# Designing a minibinder for the RecR Toprim domain

The target is the Toprim domain of recombination protein RecR from Desulfosudis oleivorans. Its site combines an exposed strand with neighbouring, largely nonpolar surfaces.

Target sequence: SLLCVVEGPTEVMAIEKTAAFKGVYHVLHGVLSPMDGIGPDDIRIRELVDRVKKGIVKEIVLATDTRVEGEATAAYLVEVLKPFPVTVTRIASGMP

Starting 64-residue binder: PPEHVFEGPEDPNEKFSDEEIRARARALKREMEAEGGELVINAPKGGIEEAIRIMLLVREVLRQ

Computed backbone of the complex, before any changes:
Amino acid sequence: SLLCVVEGPTEVMAIEKTAAFKGVYHVLHGVLSPMDGIGPDDIRIRELVDRVKKGIVKEIVLATDTRVEGEATAAYLVEVLKPFPVTVTRIASGMP
Amino acid sequence: PPEHVFEGPEDPNEKFSDEEIRARARALKREMEAEGGELVINAPKGGIEEAIRIMLLVREVLRQ
Repeated sequence: SLLCVVEGPTEVMAIEKTAAFKGVYHVLHGVLSPMDGIGPDDIRIRELVDRVKKGIVKEIVLATDTRVEGEATAAYLVEVLKPFPVTVTRIASGMP
Repeated sequence: PPEHVFEGPEDPNEKFSDEEIRARARALKREMEAEGGELVINAPKGGIEEAIRIMLLVREVLRQ
């Protein structure tokens, strides 16, 4: 199964409007932000890891924001997910 | 760790055709099979919807 990791429910709605994505979602409800004091324990990263540990998820798409905080979140998740047998794809949109 | 980047069109008002995406994905597949690593879909002005379309087509190729 394909799991799409997003920052919030607004992104779920946007992706669902495409009618093309047939996987499931994990909503982090935030991003890592050292400036705002938001660390890994403040967003739903542990729940993501627990979900991956079950072994049902084989492919993960990281669709966090492309600004600094979203890229930091994606980079952290890549490292956290490395020990698991999952394929990780990251979506980036380049800085305009 | 190597990253393998699918670059979207330079002109944000243009979109690759499905077959052009597949052709570029086959080249990426060969690189990824040789080196391992992670896939990045870079769609600078296409929005999340276009990025997902590209990702699904690339994934289709990688699974062949």

The binder's second strand pairs with target Arg90 and Ala92, while its second helix lies across target Ile15, Phe21 and Val61. All structures and binding effects here are computed, and none has been tested experimentally.

## Variant 1

Problem: Binder Leu39 touches target Thr89 and pairs with target Arg90; binder Ala43 pairs with target Ala92. True or false: Leu39→Phe with Ala43→Ile would cost binding.

Solution: True, predicted binding falls sharply, and the starting design remains the current lead. No reliable complex emerges. Added bulk may disturb strand pairing, but neither change is tested alone.

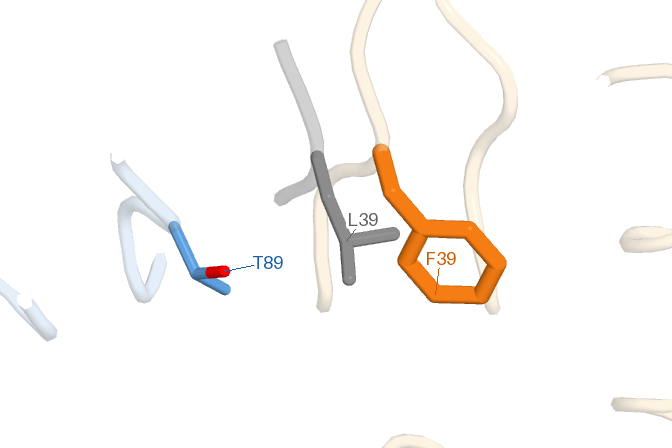
Leu39→Phe beside target Thr89, with the old side chain gray, the new one orange and target residues blue. Each close-up shows one of several predicted models, with close polar atoms joined by dashes; the description keeps to bonds found in a majority of the models.

## Variant 2

Problem: Binder Ala43 pairs with target Ala92, and binder Ile52 rests against target Ile15. Would Ala43→Lys with Ile52→Glu be worth keeping?

Solution: No, modelled binding declines greatly, and the binder's placement becomes uncertain. Burying glutamate among nonpolar residues is plausibly costly, though the lysine may contribute.

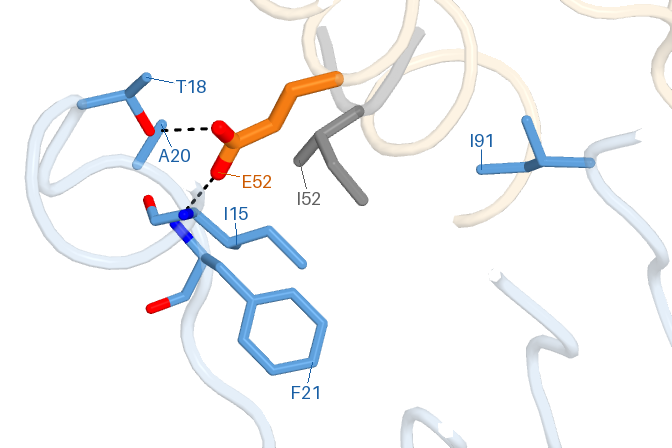
Ile52→Glu with target Ile15, Thr18, Ala20 and Phe21.

## Variant 3

Problem: Binder Arg63, near the helix's end, grazes target Glu59. Does Arg63→Ser favour or disfavour complex formation?

Solution: Neither; predicted binding is about the same, so the current lead stays. Serine makes no lasting contact, but there seems little to lose.

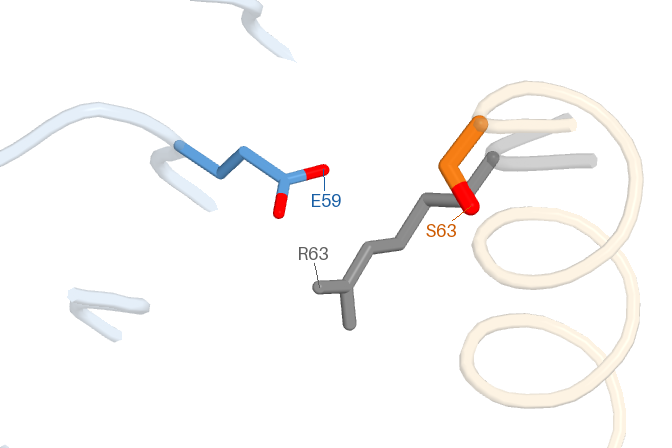
Arg63→Ser with target Glu59.

## Variant 4

Problem: Binder Ala43 shares a backbone hydrogen bond with target Ala92. True or false: Ala43→Asn would weaken binding.

Solution: False; predicted binding improves, and this becomes the current lead. Asparagine keeps the same backbone bond, so the contacts leave the gain unexplained.

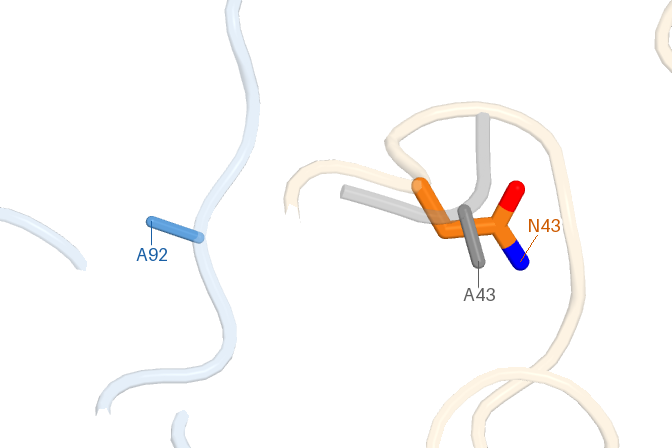
Ala43→Asn with target Ala92.

## Variant 5

Problem: Leu39, on the binder's pairing strand, lies against target Thr89. If Leu39→Glu were adopted, would it be worth keeping?

Solution: No, computed binding drops steeply, with no dependable arrangement of the complex. A carboxylate probably pays heavily for shedding water where leucine sits comfortably.

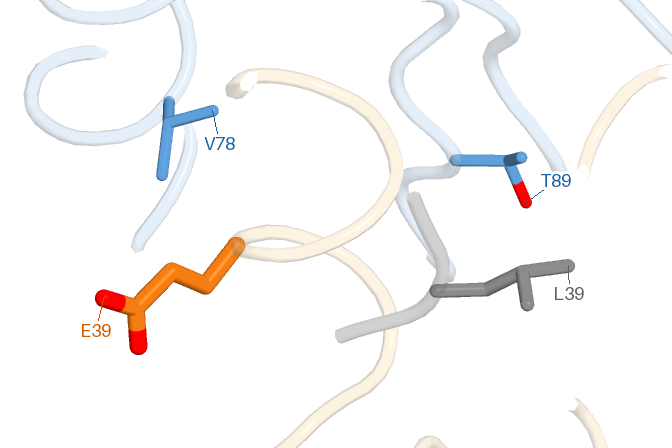
Leu39→Glu, overlaid on the earlier design's pose, with target Val78 and Thr89.

## Variant 6

Problem: Binder Leu39 still contacts target Thr89 and Arg90. Is complex formation favoured or disfavoured by Leu39→Asp?

Solution: Strongly disfavoured in the prediction, so leucine stays. The binder again finds no convincing placement, suggesting that a shorter acid carries the same penalty.

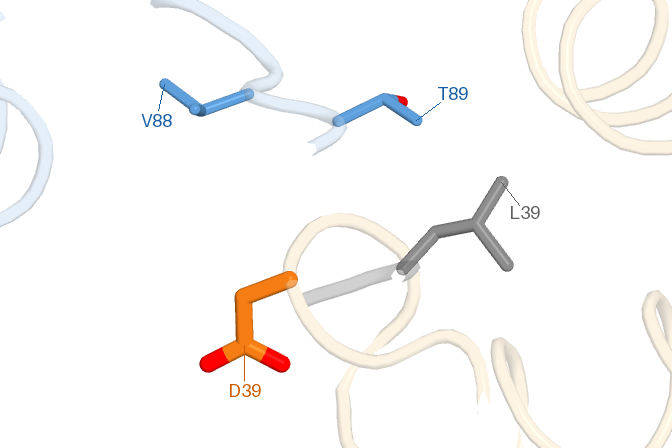
Leu39→Asp, overlaid on the earlier design's pose, with target Val88 and Thr89.

## Variant 7

Problem: On the binder's helix, Glu49 touches target Ala14 and Thr18, while Arg59 touches target Leu2 and forms a salt bridge with target Glu59. True or false: Glu49→Phe with Arg59→Gln would cost binding.

Solution: True, much predicted binding is lost, and both changes are dropped. No trustworthy complex results. Glutamine cannot form the salt bridge, which may matter, but either change could be responsible.

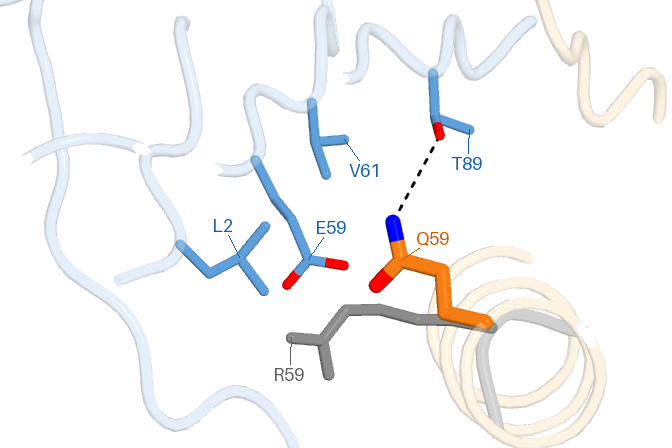
Arg59→Gln with target Leu2, Glu59, Val61 and Thr89.

## Variant 8

Problem: The binder's terminal Pro1 brushes target Lys82, and its helical Met55 contacts target Val61. Would Pro1→Met with Met55→Phe be worth adopting?

Solution: Yes, modelled binding improves, and both join the current lead. Met1 has no steady contact, whereas Phe55 reaches target Leu2, Val61, Thr89 and Ile91. Binder Gly46 gains a backbone bond to target Gly94, and binder Ile52 meets target Phe21. The ring may fill this nonpolar patch better, though its contribution is not isolated.

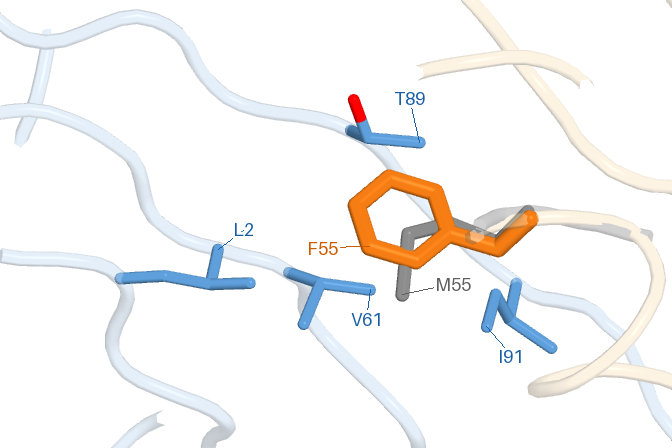
Met55→Phe with target Leu2, Val61, Thr89 and Ile91.

## Variant 9

Problem: Binder loop residue Lys15 has no steady target contact, and binder strand residue Glu38 skims target Val78 and Val88. Do Lys15→Pro and Glu38→Leu favour or disfavour the complex?

Solution: They are predicted to favour it, and both are carried forward. Leu38 settles against target Val88, while Pro15 stays off the interface. Better nonpolar packing, a stiffer loop or both could explain the gain.

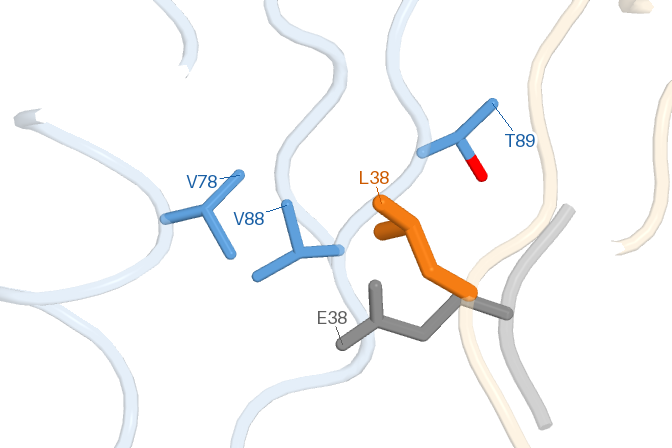
Glu38→Leu with target Val78, Val88 and Thr89.

## Variant 10

Problem: Binder Leu38 and Leu39 rest on target Val88 and Thr89, respectively. True or false: Leu38→Val with Leu39→Glu would sacrifice some binding.

Solution: True, predicted binding declines, so both leucines stay. Val38 makes only glancing contacts. Glu39 keeps its packing and strand pairing and hydrogen-bonds to target Thr89, but binder Glu49 and Arg63 lose their interactions with target Ala14 and Glu59. The new bond probably cannot offset looser packing and a partly buried charge.

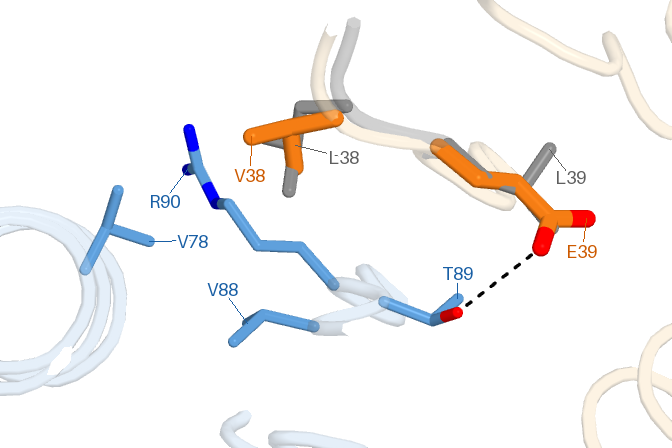
Leu38→Val and Leu39→Glu with target Val78, Val88, Thr89 and Arg90.

## Variant 11

Problem: Binder Ile48 contacts target Ile15, and binder Arg59 pairs its charge with target Glu59. Would Ile48→Gln with Arg59→Asp be worth keeping?

Solution: No, computed binding is far weaker. Gln48 still touches target Ile15, but Asp59 puts a negative charge near target Glu59, and binder Glu49 leaves target Ala14. Repulsion and a more polar helix face may both contribute.

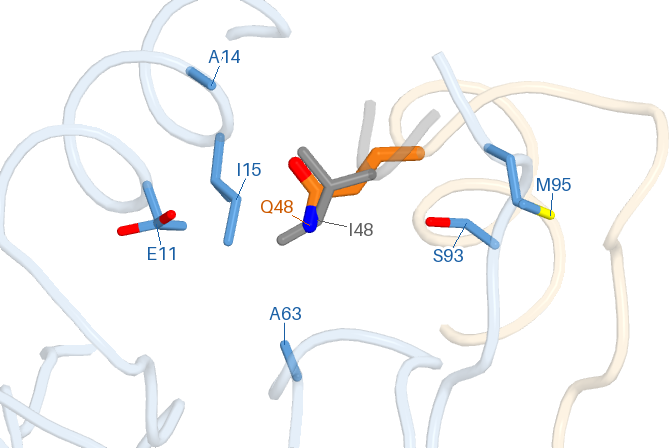
Ile48→Gln with target residues including Ala14, Ile15, Ala63 and Met95.

## Variant 12

Problem: Binder Asn13 sits in a loop without steady target contact. Is complex formation favoured or disfavoured by Asn13→Asp?

Solution: Neither; the prediction hardly moves, and the change is not kept. Aspartate also makes no contact, which probably explains the tolerance.

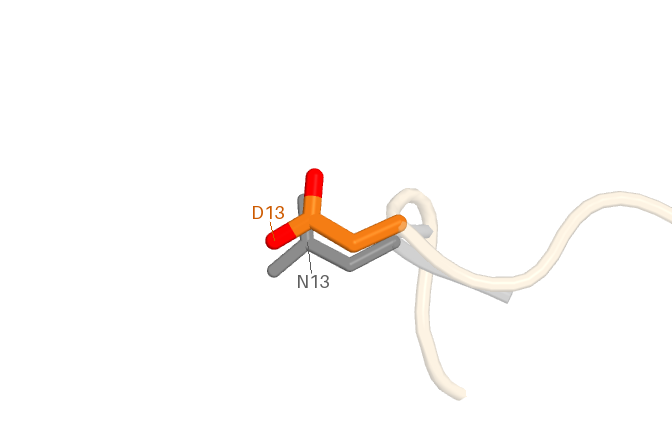
Asn13→Asp, with no target residue close enough to draw.

## Variant 13

Problem: Binder Ile52 touches target Ile15, while binder Phe55 covers target Leu2, Val61, Thr89 and Ile91. True or false: Ile52→Phe with Phe55→Gln would cost binding.

Solution: True, modelled binding falls, and the current lead stands. Phe52 reaches target Cys4, Ile15, Phe21, Val61 and Ile91, but Gln55 retains only the last two. Despite some new contacts elsewhere, binder Gly46, Glu49 and Leu56 lose theirs with target Gly94, Ala14 and Ala20. Moving the ring may shift the helix while leaving a polar amide on a nonpolar patch.

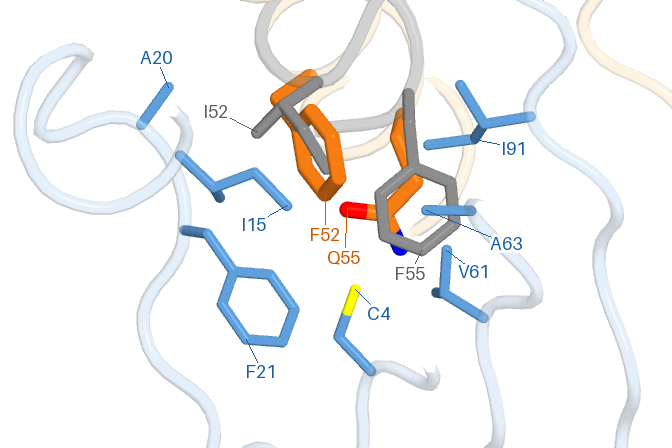
Ile52→Phe and Phe55→Gln with target residues including Cys4, Ile15, Phe21, Val61 and Ile91.

## Variant 14

Problem: In the current lead, Arg63 forms a salt bridge with target Glu59. Would Arg63→Gln be worth adopting?

Solution: Not especially; predicted binding barely changes, so arginine stays. Glutamine hydrogen-bonds to the same glutamate, apparently an adequate substitute.

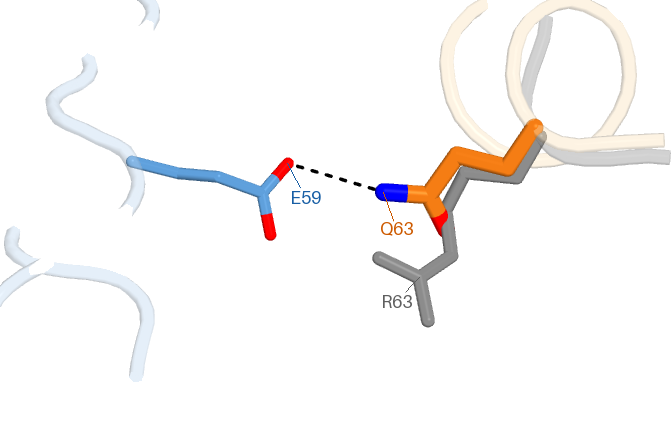
Arg63→Gln with target Glu59.

## Variant 15

Problem: Binder Leu39 touches target Thr89 and pairs with target Arg90; binder Arg63 bridges to target Glu59. Do Leu39→Pro and Arg63→Gln favour or disfavour the complex?

Solution: The modelled complex is favoured, and both enter the current lead. Pro39 preserves leucine's contacts, Gln63 hydrogen-bonds to target Glu59, and binder Met1 now reaches target Val78. Since Arg63→Gln alone is neutral, proline probably supplies the gain. Its ring may steady the backbone while its carbonyl still accepts a hydrogen bond.

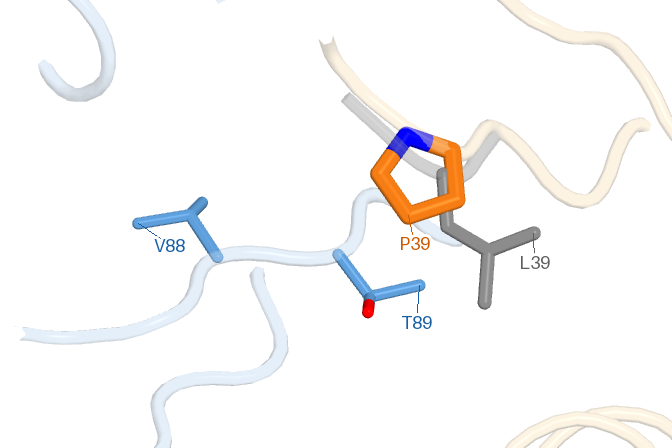
Leu39→Pro with target Val88 and Thr89.

## Variant 16

Problem: Binder Asn43 now makes backbone bonds to target Ala92 and Gly94, and binder Phe55 covers the patch around target Val61. True or false: Asn43→Tyr with Phe55→Ser would weaken binding.

Solution: True, the predicted loss is large, and neither is kept. No clear binding geometry emerges. Serine may leave a cavity and tyrosine may crowd the strand, but their effects cannot be separated.

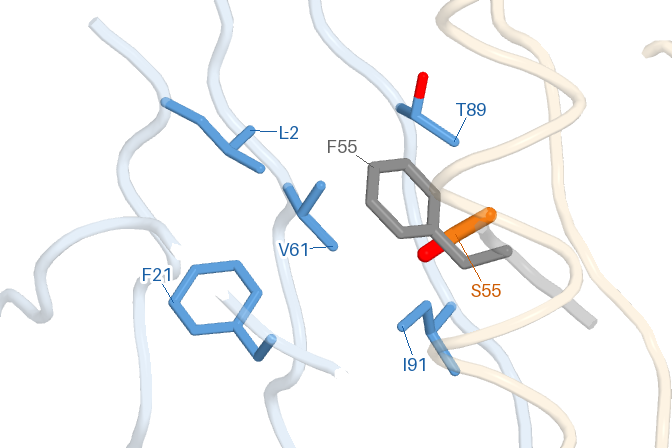
Phe55→Ser with target Leu2, Phe21, Val61, Thr89 and Ile91.

## What the target wants

The best design is variant 15, with a confidently modelled interface and far better predicted binding than the start. It carries Pro1→Met, Lys15→Pro, Glu38→Leu, Leu39→Pro, Ala43→Asn, Met55→Phe and Arg63→Gln.

Final sequence: MPEHVFEGPEDPNEPFSDEEIRARARALKREMEAEGGLPVINNPKGGIEEAIRIFLLVREVLQQ

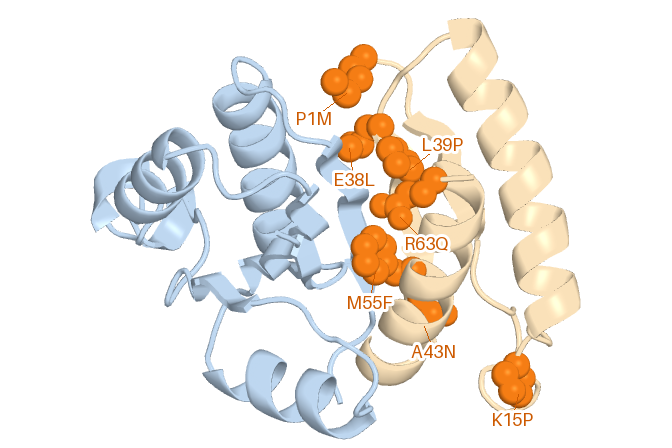
The final complex, with the target pale blue, the binder pale orange and side chains that differ from the start as orange spheres.

The predictions favour a binder whose backbone at positions 39, 41, 43 and 46 bonds to target Arg90, Ala92 and Gly94. Proline or leucine suits binder position 39, and asparagine suits 43. The best models also have leucine at 38, isoleucines at 48 and 52, phenylalanine at 55 and arginine at 59 facing target Glu59, although these preferences rest on paired changes. Binder positions 13 and 63 tolerate the polar replacements tried.

The predictions argue most directly against acids at binder position 39. More tentatively, they discourage bulky residues at 43, polar side chains at 48, 52 and 55, and losing the positive charge at 59.